The target is a bacterial KTSC domain-containing protein.

Target sequence: MKAATAKMRRVEWNCNRYLRVERTVMKFQDTYFSREDRYSIGVESTSGRYYASIPVSNGILDYEEYYELTPDQYHQFLNDRGAAIDFVEACRRHEHDDLLLQQPGSNRGTSA

Starting nanobody, numbered sequentially along the chain: EVQLVESGGGLVQAGGSLRLSCVASGITIGDNHMAWYRQPPGNERDWVATIYGDNTYYADSVKGRFTVSRDNAKNTLYLQMNSLEPEDTATYYCWDFNDLIWGQGTLVTVSS

Backbone model:
């Protein structure tokens, strides 16, 4: 059993709750979830940026790391599971830290 | 008041064509990131097509058959659906990523 807090796909899309009230607050809304490969794809609705996310844990807290995708990557990953998996595995190796939408703290977790 | 209103759905024979419209009011859609989604009966909402600026993207299942476009003079997003198949039966929704709103949906039924 993995300790990941993988996000479930949000079929209802509670988008209207996050109107433009706080432009600095990020609101991540998954549009696709892979339980088997433990990643999500989605849209950060405040800025409209696309992301891939992976669950991480530091032994105390479970949380998500969100990596920015280009529009081309986002739509490619919706169609091509293999491409998404390759990208996510690179994220797990910390090879895409420059794409992180939220900077990790000093006690950064790892994917289990 | 900001609204997206879909229309153009209906009953059509397999192999037929329909054009869906999504008329926006209260906003100007311009070059907004917009998409079509569909929800087949008893299933989750699936991505169909995206338009962003001059770029368009399609789910593999509709590529070559469906075309997303817009007419800014009419503030309207379109989905041209050709060579319709029974698996295209769904309620079709338009989505505006910039304004975080859905339309009410329009039902498309494709019969054999």
């Amino acid at each position: 059993m993995k300790a990941a807090t993988a996000k479930m796909r949000r079929v209802e899309w509670n988008c209207n709750r996050y109107l433009r009230v706080e432009r600095t607050v990020m609101k991540f809304q998954d549009t696709y979830f892979s339980r088997e490969d433990r990643y999500s794809i989605g849209v950060e609705s405040t800025s409209g940026r696309y992301y891939a996310s992976i669950p991480v844990s530091n032994g105390i807290l479970d949380y998500e790391e969100y990596y920015e995708l280009t529009p081309d990557q986002y739509h490619q990953f919706l169609n091509d599971r293999g491409a998404a998996i390759d990208f996510v595995e690179a994220c797990r190796r910390h090879e895409h830290d420059d794409l992180l939408l939220q900077q990790p703290g000093s006690n950064r977790g790892t994917s289990a | 008041e900001v609204q997206l209103v879909e229309s153009g759905g209906g009953l059509v024979q397999a192999g037929g064509s329909l054009r869906l419209s999504c008329v926006a009011s209260g906003i100007t859609i311009g070059d907004n990131h917009m998409a079509w989604y569909r929800q087949p009966p008893g299933n989750e909402r699936d991505w169909v097509a995206t338009i962003y600026g001059d770029n368009t993207y399609y789910a593999d299942s509709v590529k070559g058959r469906f075309t997303v476009s817009r007419d800014n003079a009419k503030n309207t997003l379109y989905l041209q659906m050709n060579s319709l198949e029974p698996e295209d039966t769904a309620t079709y929704y338009c989505w505006d990523f910039n304004d975080l709103i859905w339309g009410q949906g329009t039902l498309v039924t494709v019969s054999s």

All structures and binding effects here are computed from predicted complexes, not measured.

According to the prediction, F97L/L100F in CDR3 makes the binder better at holding the target. L97 keeps the contact F97 had with target V43, while the larger F100 leaves target S45 for Q29 and D30. The pose shifts: binder H33 gains a hydrogen bond to the target's G48 backbone, and binder Y52 loses target P71. Neither replacement can be credited alone, and both carry forward in the reference, the best design so far.

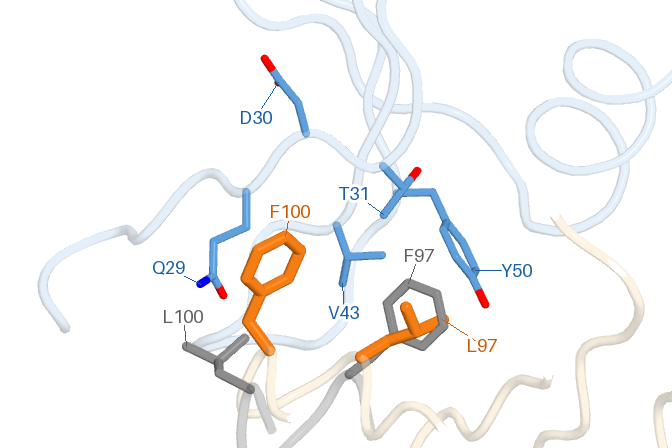
L100F and F97L by target Q29, D30, T31, V43 and Y50, the old binder overlaid on the new pose, with old side chains gray, new ones orange and target residues blue. Each close-up shows one of several predicted models, with close polar atoms joined by dashes; a bond that most other predictions lack is treated as absent in the text.

With Y57D/N98V/D99F, the predicted association seems to deteriorate sharply, and the binder cannot be placed with confidence. In the reference, Y57 in CDR2 lies against target P71, D72 and H75 and hydrogen-bonds to D72. Aspartate would remove that ring and put like charges together. In CDR3, N98 has a backbone hydrogen bond to target S45, and D99 only grazes target Q29.

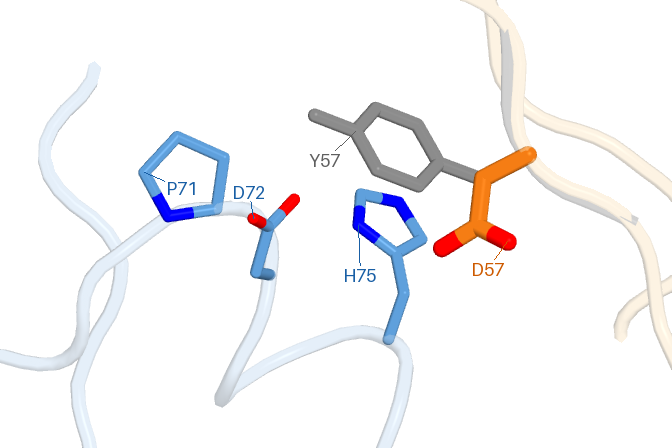
Y57D overlaid on the reference pose, with target P71, D72 and H75.

H33V/L97N/D99H is expected to lower affinity greatly, and gives no reliable pose. H33 in CDR1 hydrogen-bonds to the target's G48 backbone and Y50, which a valine side chain cannot do. Asparagine also offers target V43 less nonpolar surface than L97. Either could matter, while D99 has little contact to lose.

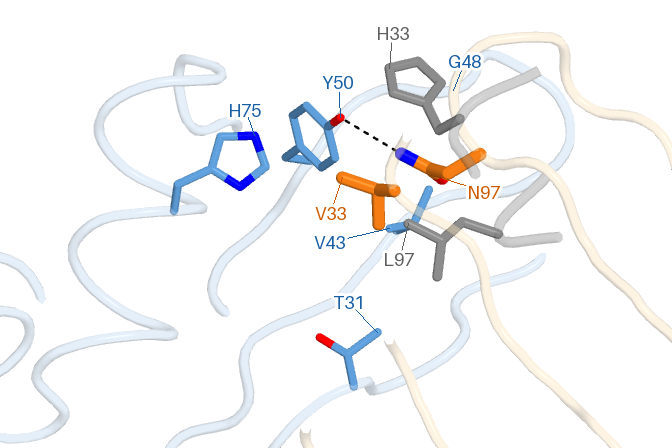
L97N and H33V with target T31, V43, G48, Y50 and H75.

Y52L/N55S/L97E is predicted to make the binder better at holding the target. E97 still rests on target V43 and adds packing and a hydrogen bond to target Y50. Glutamate plausibly suits this spot by pairing a nonpolar stem with a tip that accepts hydrogen bonds. In CDR2, L52 reaches target P71 where Y52 had no steady contact, and position 55 has none before or after.

Elsewhere, binder W95 gains target Q29, T31 and V43. Binder H33 loses its G48 bond and its packing on Y50, and binder D60 loses a hydrogen bond to target N79. All three replacements enter the reference.

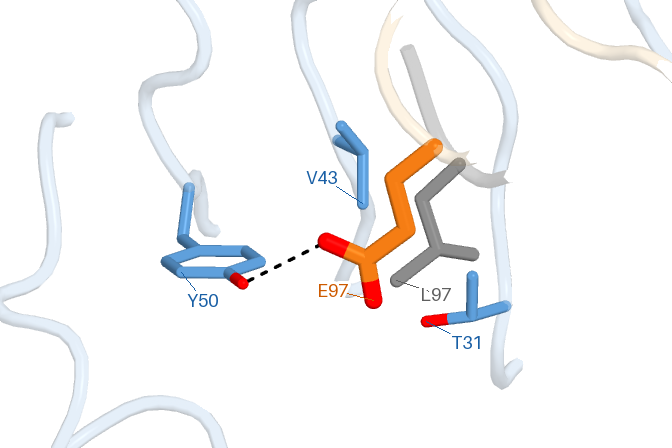
L97E with target T31, V43 and Y50.

With Y57N/E97T, the modelled association seems to weaken severely, leaving the binder's position uncertain. Both new side chains are polar but shorter. Asparagine probably cannot cover target P71, D72 and H75 as Y57 does, and threonine may fall short of target Y50.

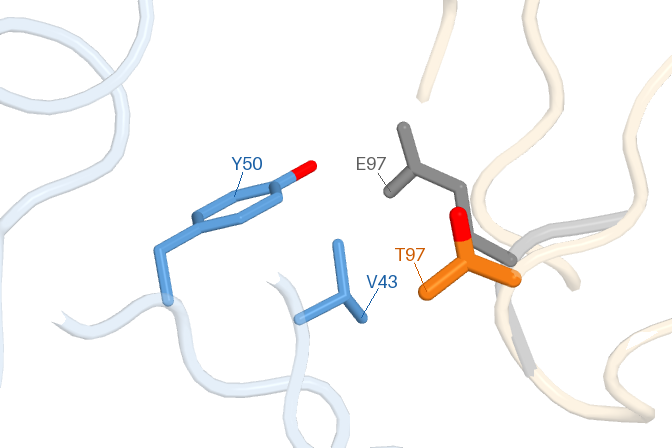
E97T on the reference pose, beside target V43 and Y50.

E97Q/F100L is expected to cost much of the affinity, and no dependable complex emerges. In this reference, F100 spreads across target K27, F28, Q29, V43 and S45, a patch that leucine would likely cover less fully. Glutamine keeps the length of E97 and can still hydrogen-bond, but lacks its charge. The two effects cannot be separated.

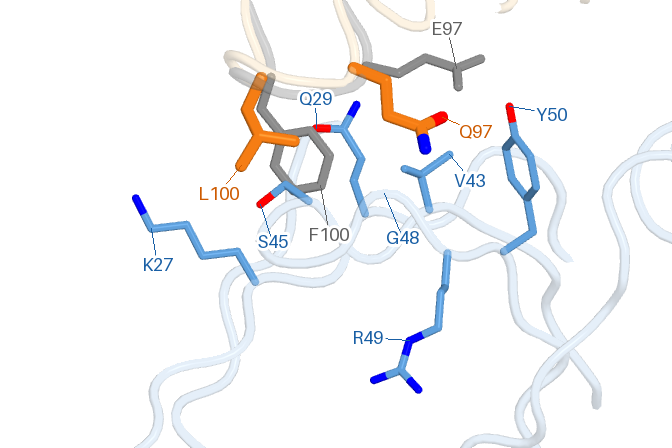
F100L and E97Q on the reference pose, among target K27, Q29, V43, S45, G48, R49 and Y50.

According to the prediction, T50H/E97G/F100S makes the binder far worse at holding the target, with no clear docking position. Glycine and serine strip away most of the side-chain surface that meets target V43 and its neighbors. In CDR2, binder T50 touches and hydrogen-bonds to target H75, where a bulkier histidine may not fit.

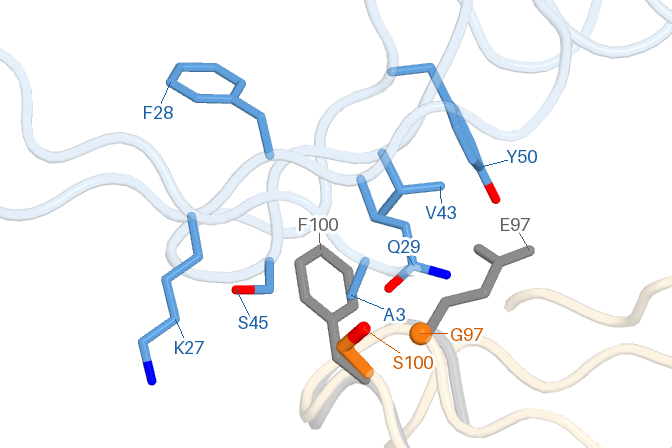
F100S and E97G on the reference pose, with target A3, K27, F28, Q29, V43, S45 and Y50.

With H33D/E97L/F100L, the computed association seems to deteriorate markedly, and the pose is unresolved. Both H33 and E97 hydrogen-bond to target Y50 in the reference. Leucine cannot make that bond, aspartate may not reach, and the F100 ring goes too. Earlier references accommodate each leucine, so their effect may depend on the surrounding residues.

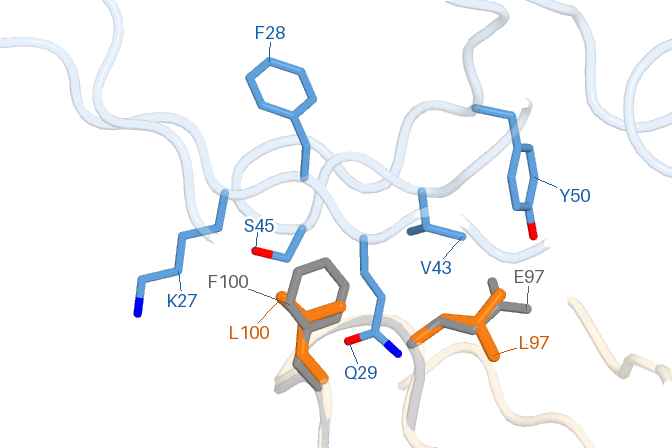
F100L and E97L on the reference pose, with target K27, F28, Q29, V43, S45 and Y50.

H33K/A59V is expected to reduce affinity steeply, and yields no trustworthy placement. A long, flexible, charged lysine may fail to reproduce the bond from H33 to target Y50. A59 in CDR2 only brushes target N79, so its contacts say little about valine's part.

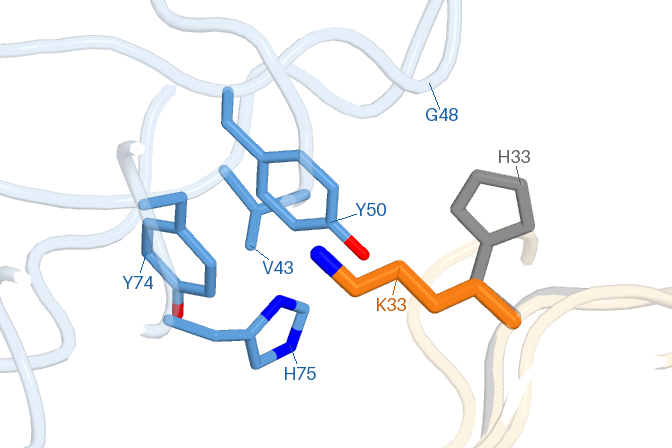
H33K on the reference pose, near target V43, G48, Y50, Y74 and H75.

The prediction has T50D/Y58V making the binder much worse at holding the target, without a credible pose. Aspartate alters the shape and charge of binder T50, possibly spoiling its fit against target H75. Y58 in CDR2 bonds to target N79 through its backbone, which valine retains, so any harm there is likely indirect.

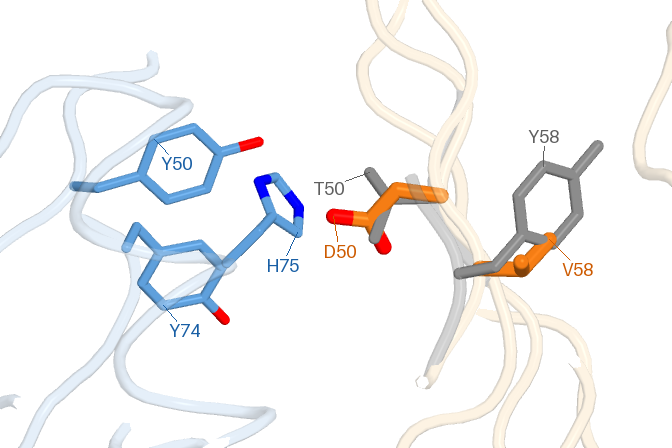
T50D and Y58V on the reference pose, with target Y50, Y74 and H75.

With H33N/A59P, the predicted association seems to improve. N33 trades the histidine's hydrogen bond to target Y50 for one to the target's G48 backbone, a natural partner for a small amide. P59, like alanine, makes only glancing contact with target N79, though it may stiffen the binder's backbone.

Around N79, binder W47 in the framework gains packing, while binder Y58 loses its backbone bond and binder D60 its packing. These exchanges do not clearly explain the gain. The pair joins the reference.

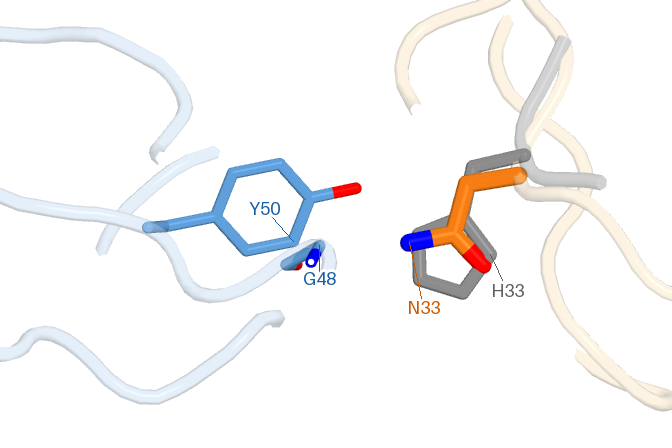
H33N with target G48 and Y50.

Y57L/E97L/F100Y is expected to lower affinity substantially, and the binder finds no convincing position. The leucines can pack, but their side chains cannot hydrogen-bond to target D72 and Y50 as Y57 and E97 do. Tyrosine at 100 adds a hydroxyl to a ring that may already fit closely.

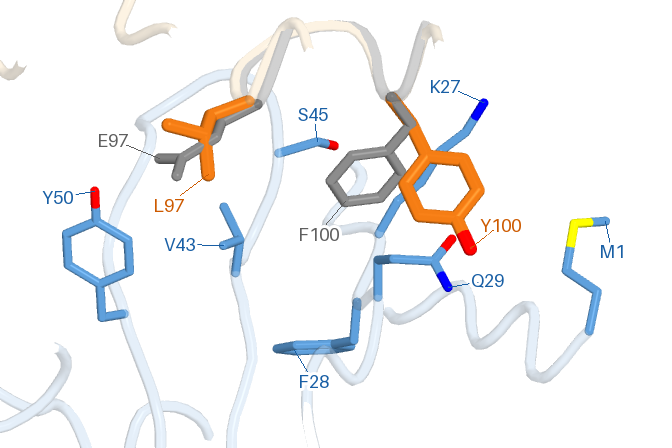
F100Y and E97L on the reference pose, with target M1, K27, F28, Q29, V43, S45 and Y50.

According to the prediction, Y57R/F100Y leaves the binder far worse at holding the target, and its placement is doubtful. Arginine could in principle pair with target D72, but may not match the tyrosine ring's fit against P71 and H75. The added hydroxyl at 100, within the patch around target Q29 and V43, could equally be responsible.

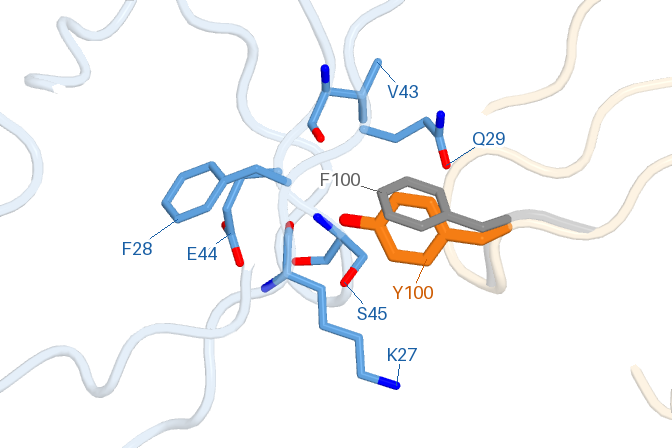
F100Y on the reference pose, with target K27, F28, Q29, V43, E44 and S45.

With W95G/N98T/F100Y, the modelled association seems to deteriorate greatly, and the pose shifts. Glycine loses the tryptophan's hold on target Q29, T31 and V43. T98 rests on target S45 in place of N98's hydrogen bonds to the target's T46 backbone, and Y100 leaves the phenylalanine's broad patch for target T31.

Binder N33 gains packing on target G48 and a bond to Y50, and binder W47 a bond to H75. However, W47 loses target L78 and N79, and binder Y57 its bond to D72. Removing the large tryptophan plausibly unseats CDR3, though it is not tested alone.

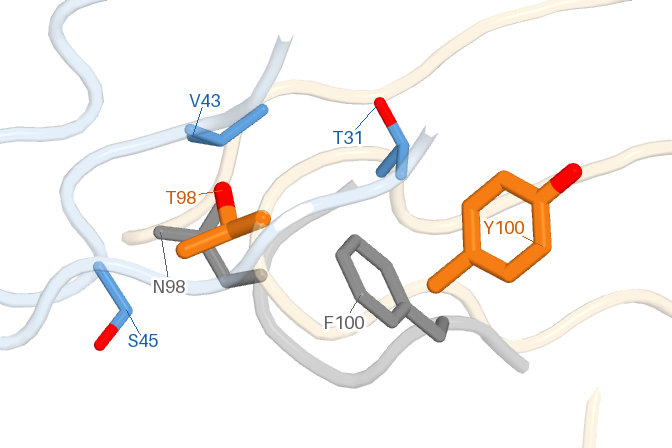
F100Y and N98T with target T31, V43 and S45, the old binder overlaid on the new pose.

T50N/F100L is expected to bring a large drop in affinity, with no well-defined complex. Asparagine can hydrogen-bond but lacks threonine's branched shape, which may matter against target H75. Leucine again takes the aromatic ring off the target's K27 to Q29 strand.

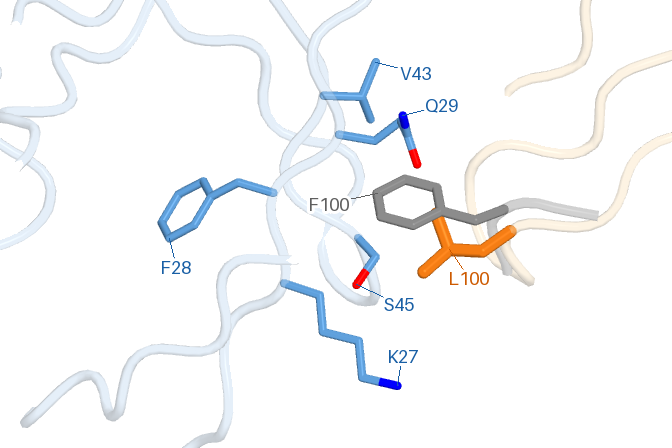
F100L on the reference pose, with target K27, F28, Q29, V43 and S45.

N33Y/E97L is predicted to make the binder much worse at holding the target, and the pose is again uncertain. Tyrosine may be too large for the spot where N33 bonds to the target's G48 backbone. Leucine could still meet target V43, but gives up E97's hydrogen bond to target Y50.

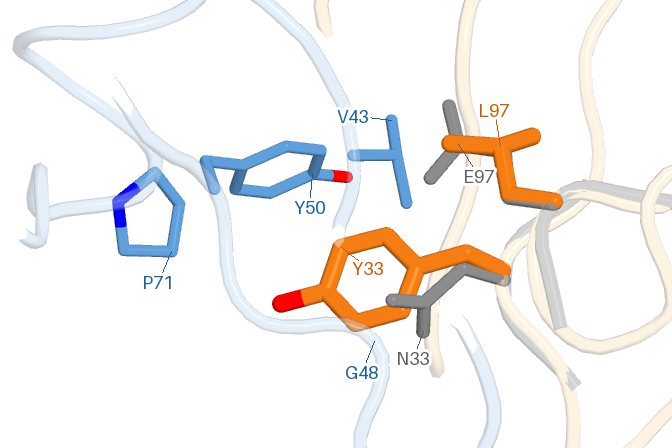
E97L and N33Y on the reference pose, with target V43, G48, Y50 and P71.

The best design overall carries H33N/Y52L/N55S/A59P/F97E/L100F relative to the start. It is predicted to bind far better than the starting nanobody, with moderate confidence in the interface.

Final sequence: EVQLVESGGGLVQAGGSLRLSCVASGITIGDNNMAWYRQPPGNERDWVATILGDSTYYPDSVKGRFTVSRDNAKNTLYLQMNSLEPEDTATYYCWDENDFIWGQGTLVTVSS

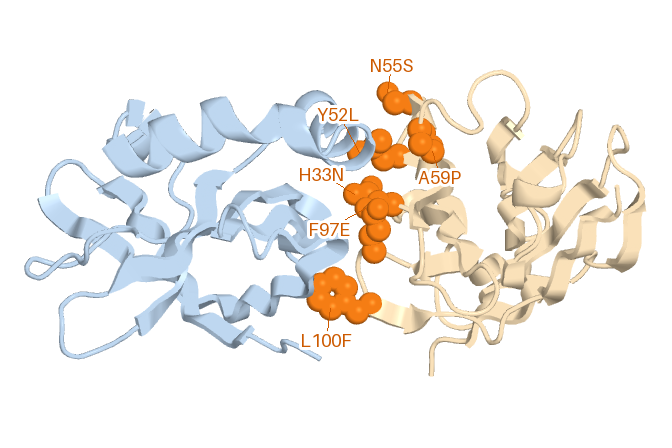
The whole final complex, target pale blue and binder pale orange, with side chains that differ from the start as orange spheres.

The predictions favor a binder that covers both the target's strands and its helix, although replacements always come in groups, so each preference is an inference. On the strands, they favor large aromatic side chains: binder W95 on target Q29, T31 and V43, and binder F100 on target K27 to Q29, V43 and S45. Binder position 97 packs on V43, and in the best design a glutamate there also bonds to target Y50. Small amides at binder positions 33 and 98 suit the target's backbone at G48 and T46.

Along the helix, the favored arrangement has binder L52 on target P71 and nearby Y50, and binder Y57 across P71, D72 and H75 with a hydrogen bond to D72. The small hydroxyl-bearing binder T50 meets H75, binder W47 covers H75, L78 and N79, and the backbone of binder D60 bonds to N79.

The predictions argue against replacing binder T50, Y57 or W95, against leucine, serine or tyrosine in place of F100, and against giving up E97 once it is established. At position 33, designs with valine, aspartate, lysine or tyrosine all fare much worse.